# Side chains at the interface of a minibinder and a DUF4861 protein

The starting design was a 63-residue minibinder set against a bacterial DUF4861 family protein.

Target: MFLTIPCLSFSQNNTDVSLFEKKEPSTQLTEVFSESGDMYLTLGHHGPAIENEYFALRMFFDKKAAIDVYSKSRPGLELKATGWYPTPEQQANGWGGDHYHVGDTVGLGGIRLWDGEKAIPLNPVSRRYGRVVKEGSVSFFEIRSECVPYKGSEIDILVRVTVFSSVRNAKVEAFALSDQEVQFATGLNYREG

Starting binder: MKLEINIRLFKDEKGKDKIKLDFKTDKPNTPVYVIDDKGNAYPSKSEGSLTLDLDDGDYLIIF

Modelled complex:
């Protein structure tokens, strides 16, 4: 009496993305751009968002570019239902994070450049471009700030944030698209000076 | 240049909310600096790990 263990079907679609304009909340977008670099007040949840079962992340589409964390009380995808802001009824059903109940926002801060003396916001001279990507068990967003002034030059900065189905870590990547020597800065709850 | 940060949110044994940051850059031999809210700097290597309380103070990390 021998059973061959069947090949387990591994469904890894436990990630999702969210990007929409507040005026058209039922229309999900894959990308946006702004010549001012600021869509904080026009985008739902202030910028692109991604989630897996355990948490969600967003990045503000403005000069603050803060990376904000939504910690969940239970595993599951919930951004489509809550839009980052669960109602009291949704919270009673276990949606929302532990931190959400106290009204505090928990964030990593934003990615900045460092010039040797101060943190430089990612203020584009050209434009800010954002996109979201869902690829099966992986979802990410990118924000590209184009022609950011830095030490007498202008450089493009790409920030990518990635979540993975069933993985409790998230990845933040920052790329300076330049041959110039570059330093980054970031901080938990950092504020610009 | 590329900076990579892996983030893990967790609770410690006392139930306090923590964030673990595992970071690295593609710059060899360049130290990373952590500067706390009192202005103290803690030099590190081009990669490392830092665990912070989510509710305690601000940190600045320079890569």

The binder's first strand paired with the target strand spanning A170 to A176, where binder K2 formed a salt bridge with target E173. The binder's tail, Y59 to F63, made backbone hydrogen bonds along target F184 to L188. All structures and binding effects here were predicted by computation, not measured.

## 1. D17→I, T30→R, D58→S

The binder received D17→I, T30→R and D58→S, and the predicted outcome was an improvement. On the second strand, I17 gained packing against target V102. Loop residue R30 formed a salt bridge with target E181 and replaced binder K27 in hydrogen bonding to the target's V182 backbone. S58 gave up a salt bridge to target R191. The new contacts plausibly outweighed that loss, and all three edits entered the running best.

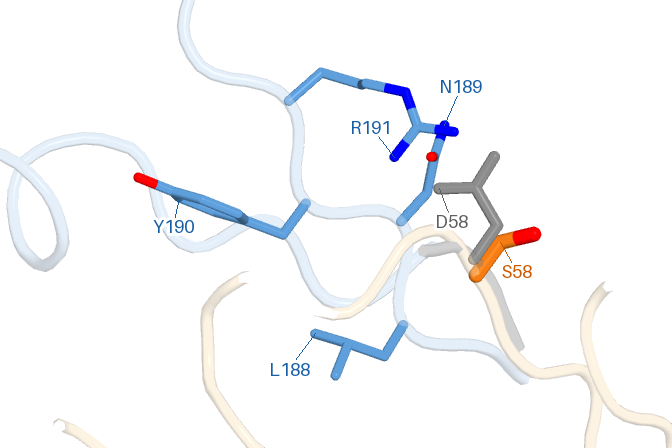
D58→S beside target L188, N189, Y190 and R191, with the old side chain gray, the new one orange and target residues blue. Dashes in these pictures mark polar contacts in a single prediction; the text follows the consensus of the predictions, so the two can differ.

## 2. N6→Y, L54→Y, G57→S

N6→Y, L54→Y and G57→S were expected to make binding neither stronger nor weaker. Y6 settled against target K171. Where L54 had touched target V106, Y54 reached T105 through G107 and L188, adding hydrogen bonds, while S57 bonded through backbone to target N189. The extra contacts brought no evident gain, and the edits were dropped.

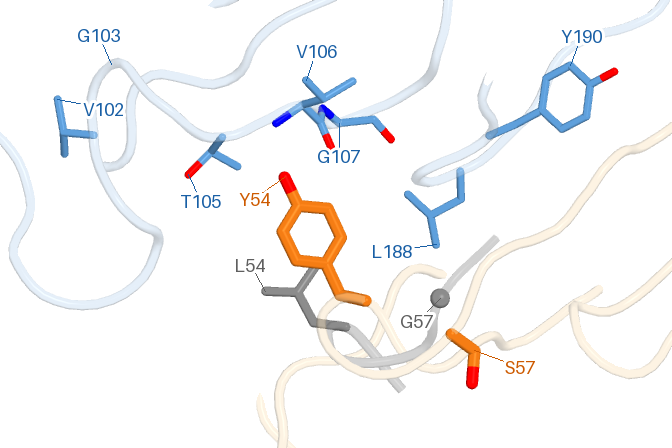
L54→Y and G57→S near target V102, T105, V106, G107, L188 and Y190.

## 3. D56→Y

With D56→Y, predicted binding was down against the running best. The loop aspartate had no steady partner, whereas tyrosine lay against target Y190, R191 and E192. These added contacts did not explain the decline.

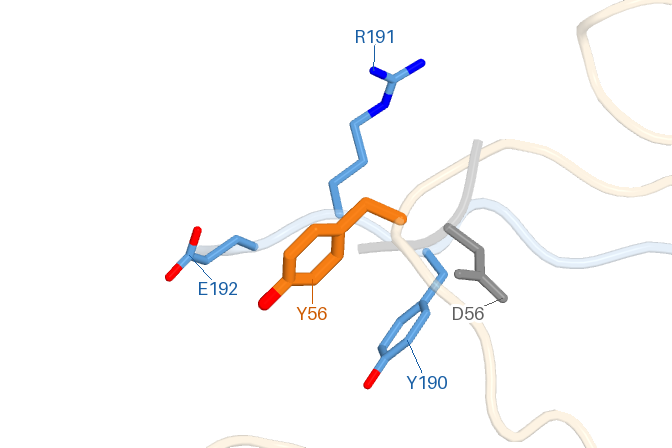
D56→Y beside target Y190, R191 and E192.

## 4. K2→L

K2→L lowered the modelled affinity relative to the running best. Leucine still touched target F175 but lost the packing and salt bridge with E173. This suggested that lysine suited the site by offering both a greasy stem and a positive tip.

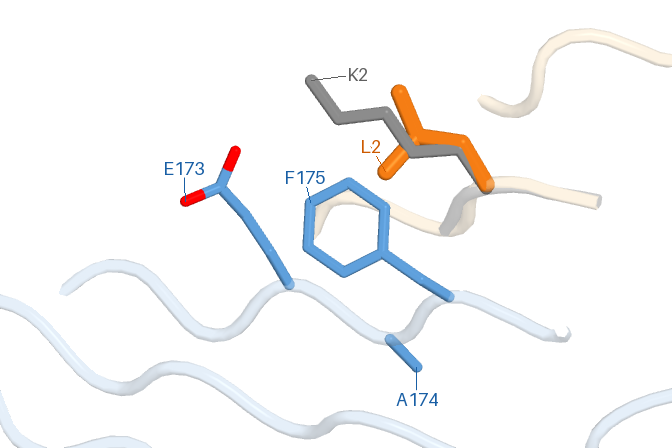
K2→L beside target E173, A174 and F175.

## 5. K2→P, L3→D, R30→T

The K2→P, L3→D, R30→T variant was predicted to bind far less tightly than the running best. The salt bridges to target E173 and E181 disappeared, D3 lacked leucine's packing on target F184, and binder M1 came unpaired from target A176. Proline tends to disrupt strands and aspartate suits hydrophobic surfaces poorly, so several causes were plausible.

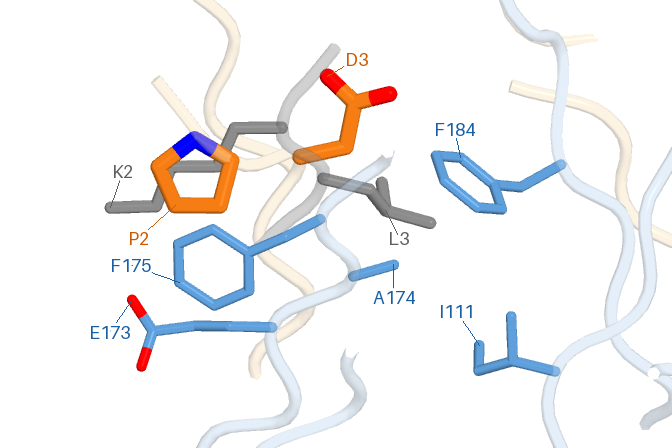
L3→D and K2→P near target I111, E173, A174, F175 and F184.

## 6. I62→V

The tail received I62→V, and the computed outcome was a decline. Valine, one carbon smaller, still touched target W114, but neighboring binder F63 lost its packing on target F184. A less snug tail may have been responsible, despite contacts gained elsewhere.

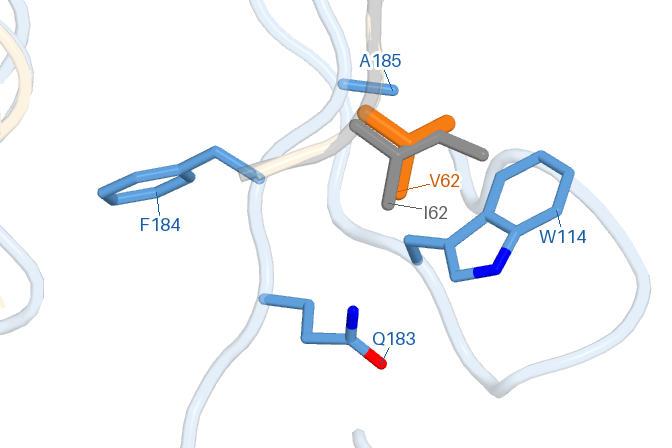
I62→V beside target W114, Q183, F184 and A185.

## 7. F63→W

F63→W was expected to make binding far weaker. The terminal residue kept its backbone hydrogen bond to target F184 but no longer packed against it. The larger ring apparently fitted that spot poorly.

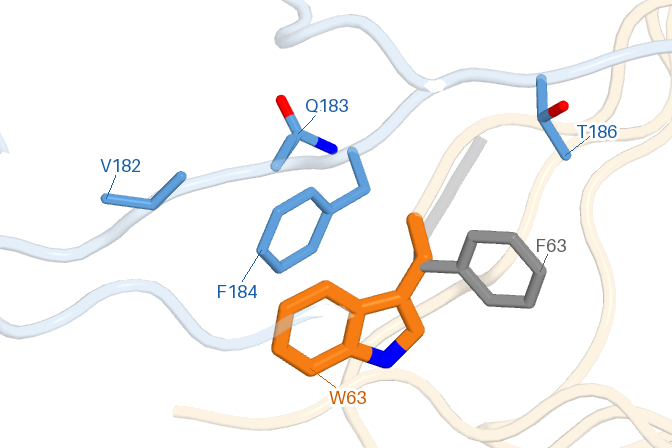
F63→W beside target V182, Q183, F184 and T186.

## 8. I5→A, R8→Y, R30→D

I5→A, R8→Y and R30→D sent predicted binding far down, leaving no reliable placement of the binder. Previously, I5 had paired with target V172, R8 had rested on target N169, and R30 had bridged to target E181. A shrunken strand side chain or an acid facing E181 could have hurt, though new contacts could not be read.

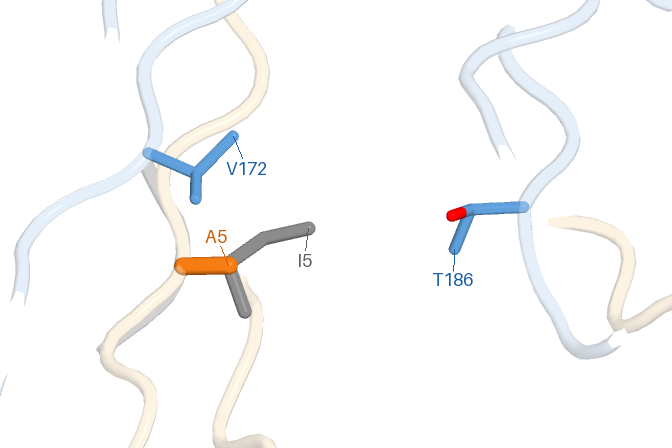
I5→A with target V172 and T186.

## 9. I5→E, L21→F, F63→Y

I5→E, L21→F and F63→Y greatly lowered the modelled affinity. E5 retained its backbone bond to target V172, F21 gained packing on target L188, and Y63 kept target F184 while adding T186. Placing a charge among hydrophobic residues at position 5 was a plausible cost, but was not tested alone.

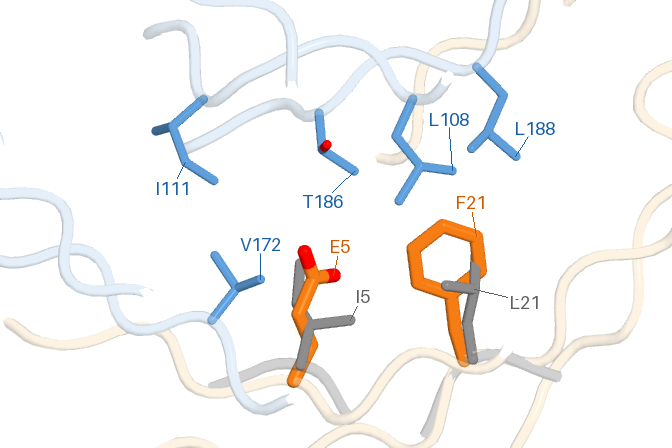
I5→E and L21→F near target L108, I111, V172, T186 and L188.

## 10. L52→I, D56→E, I62→V

The L52→I, D56→E, I62→V variant was predicted to bind less tightly. I52 and V62 kept their respective contacts with target L188 and W114, and E56 merely grazed target Y190. However, binder I19 left target L188 and binder L60 left target W114. Design 6 suggested that I62→V could account for the decline.

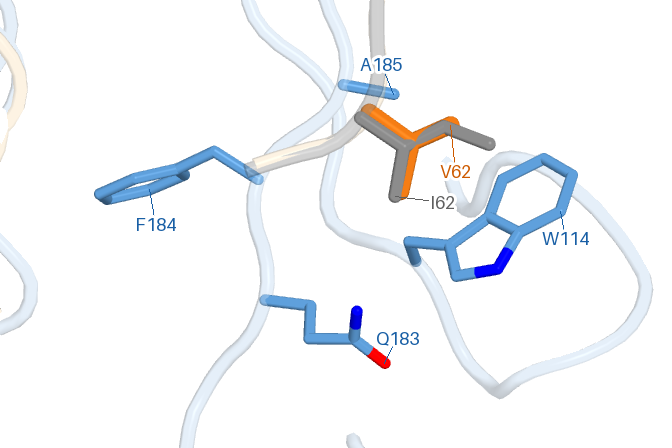
I62→V with target W114, Q183, F184 and A185.

## 11. F63→N

The binder received F63→N, and the predicted outcome was a large improvement. The pose shifted, and the tail abandoned its pairing with target F184 to L188. N63 instead hydrogen bonded to the target's K72 backbone, bonded through its own backbone to target R168, and nestled against target S73, R74 and P75. Binder L3 gained packing on target T186, and I5 on target G109 and V172.

A small amide can satisfy exposed backbone groups as phenylalanine cannot, which probably favored this arrangement. The edit was carried into the running best.

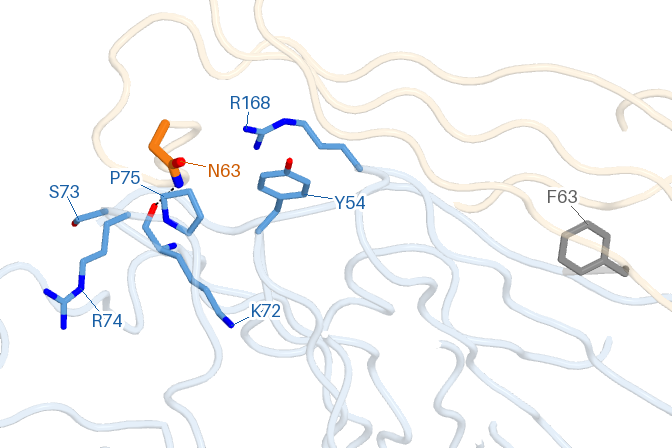
F63→N near target Y54, K72, S73, R74, P75 and R168, with the old binder laid onto the new pose.

## 12. Y33→W

Y33→W was expected to leave binding about as strong. In the shifted pose, this third-strand position paired with target F184 and T186 and packed on W114 and A185. Tryptophan preserved all of that, exchanging a hydrogen bond to target W114 for one to Q183. Either ring seemed adequate, and Y33 stayed.

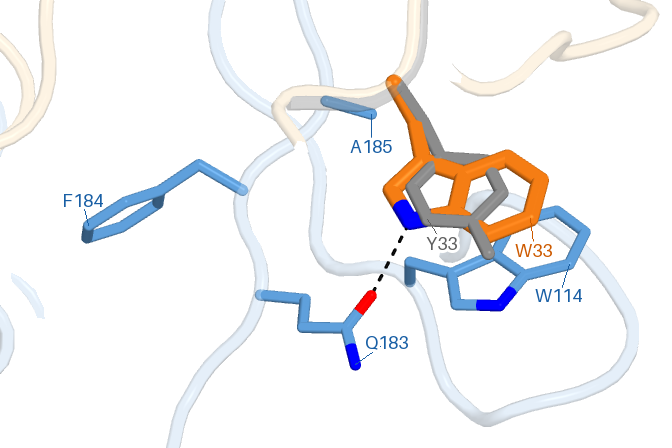
Y33→W beside target W114, Q183, F184 and A185.

## 13. E4→Q, L52→M, N63→S

With E4→Q, L52→M and N63→S, predicted binding was down. Q4 removed a like-charge pairing with target E173, and M52 kept leucine's contacts while adding target N189. But S63 held no steady contact, and binder Y59 lost its backbone pairing with target Y100. Serine may have been too short to anchor the tail.

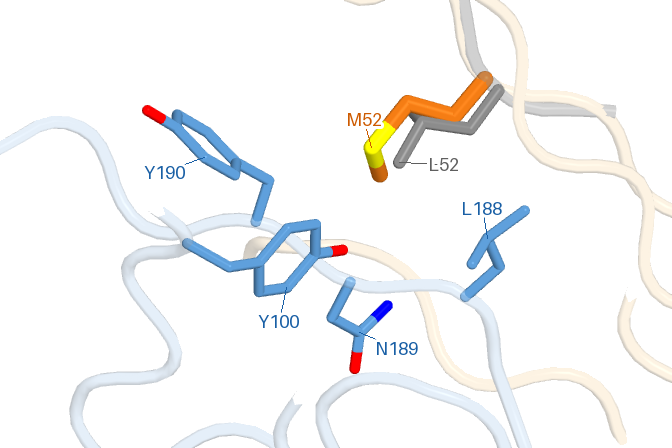
L52→M beside target Y100, L188, N189 and Y190.

## 14. K2→R, L50→Y, S58→F

K2→R, L50→Y and S58→F sharply lowered the modelled affinity. R2 kept the salt bridge to target E173 but approached the similarly charged K171. Y50 lost leucine's packing on target G187 and L188. Where S58 had only brushed target H99, F58 lay against V106 and N189 through R191. The pose moved, costing binder L3, I5 and I19 contacts, and no single edit could be blamed.

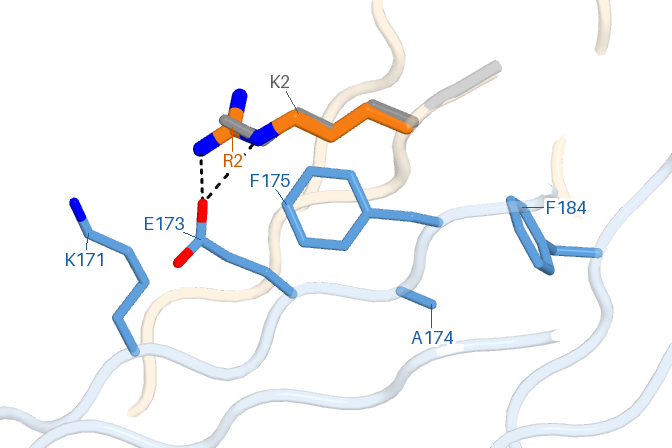
K2→R near target K171, E173, A174, F175 and F184.

## 15. I61→Q

The I61→Q variant was predicted to bind about as tightly as the running best. Both tail residues packed on target S71 and H99 and bonded through backbone to S71, suggesting little need for a hydrophobic side chain. I61 was retained.

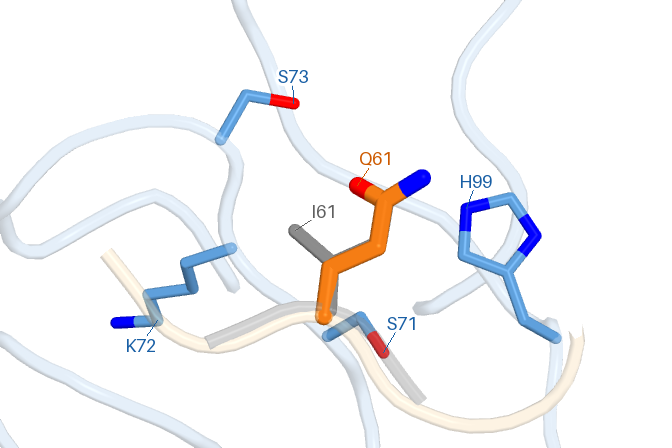
I61→Q beside target S71, K72, S73 and H99.

## 16. K2→F, R8→N, D53→M

The binder received K2→F, R8→N and D53→M, and the computed outcome was a decline. F2 covered target E173 and F175 without a salt bridge, N8 only grazed target N169 where arginine had packed, and M53 lost aspartate's faint contact with target Y190. Binder Y59 also lost several contacts. The missing charge pair echoed design 4, though other causes remained possible.

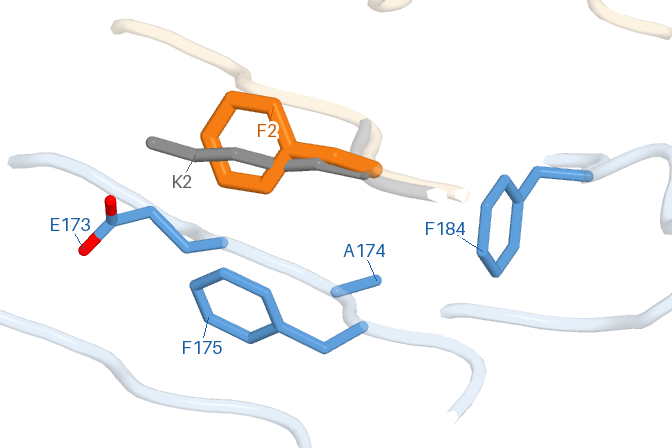
K2→F beside target E173, A174, F175 and F184.

## 17. P31→K, Y33→T, N63→F

P31→K, Y33→T and N63→F were expected to make binding far weaker. K31 lost proline's light contact with target Q183 and F184, and T33 lost tyrosine's packing and strand pairing. The pose shifted as F63 returned to target F184 and T186. This fitted the idea that the tail and third strand competed for the same target edge.

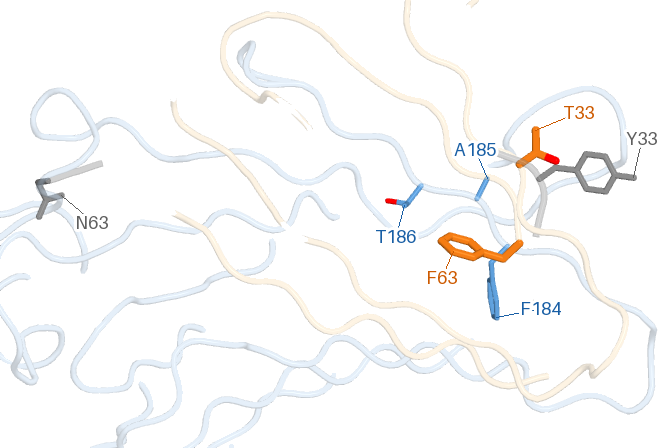
N63→F and Y33→T near target F184, A185 and T186, with the old binder laid onto the new pose.

## What this target wants from a binder

Design 11 was the overall best, carrying D17→I, T30→R, D58→S and F63→N. It was predicted to bind far better than the start, with a confidently modelled interface.

Final binder: MKLEINIRLFKDEKGKIKIKLDFKTDKPNRPVYVIDDKGNAYPSKSEGSLTLDLDDGSYLIIN

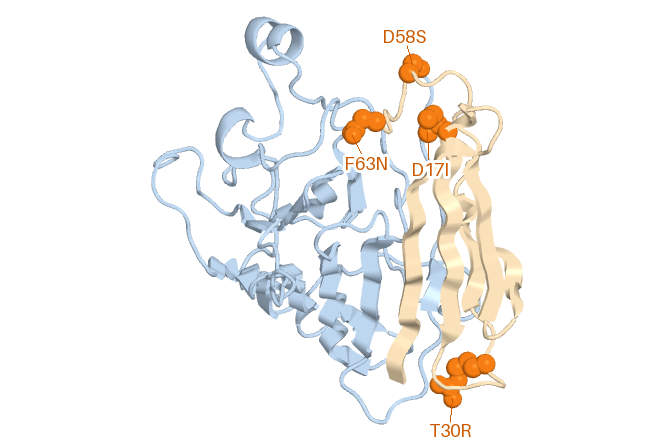
The final complex, with the target pale blue, the binder pale orange and side chains that differ from the start as orange spheres.

The predictions favored pairing with two target edges: the binder's first strand along R168 to A176, and binder Y33 and I35 along F184 to T186. Hydrophobic binder residues L3, I5 and I7 covered target F184, V172 and L108, while I19, L21, L50 and L52 gathered around target L188.

The clearest predicted preference was asparagine at binder position 63, beside the target's K72 to P75 loop. Also favored were lysine at 2, facing target E173, and, less certainly, arginine at 30, facing target E181. Position 33 accepted tyrosine or tryptophan against target W114, and 61 tolerated glutamine.

The predictions argued against aromatics at 63, uncharged replacements at 2 and, in the earlier pose, tyrosine at 56 or valine at 62. Acids at 3, 5 or 30 and tyrosine at 50 also looked unfavorable, though only within combined edits.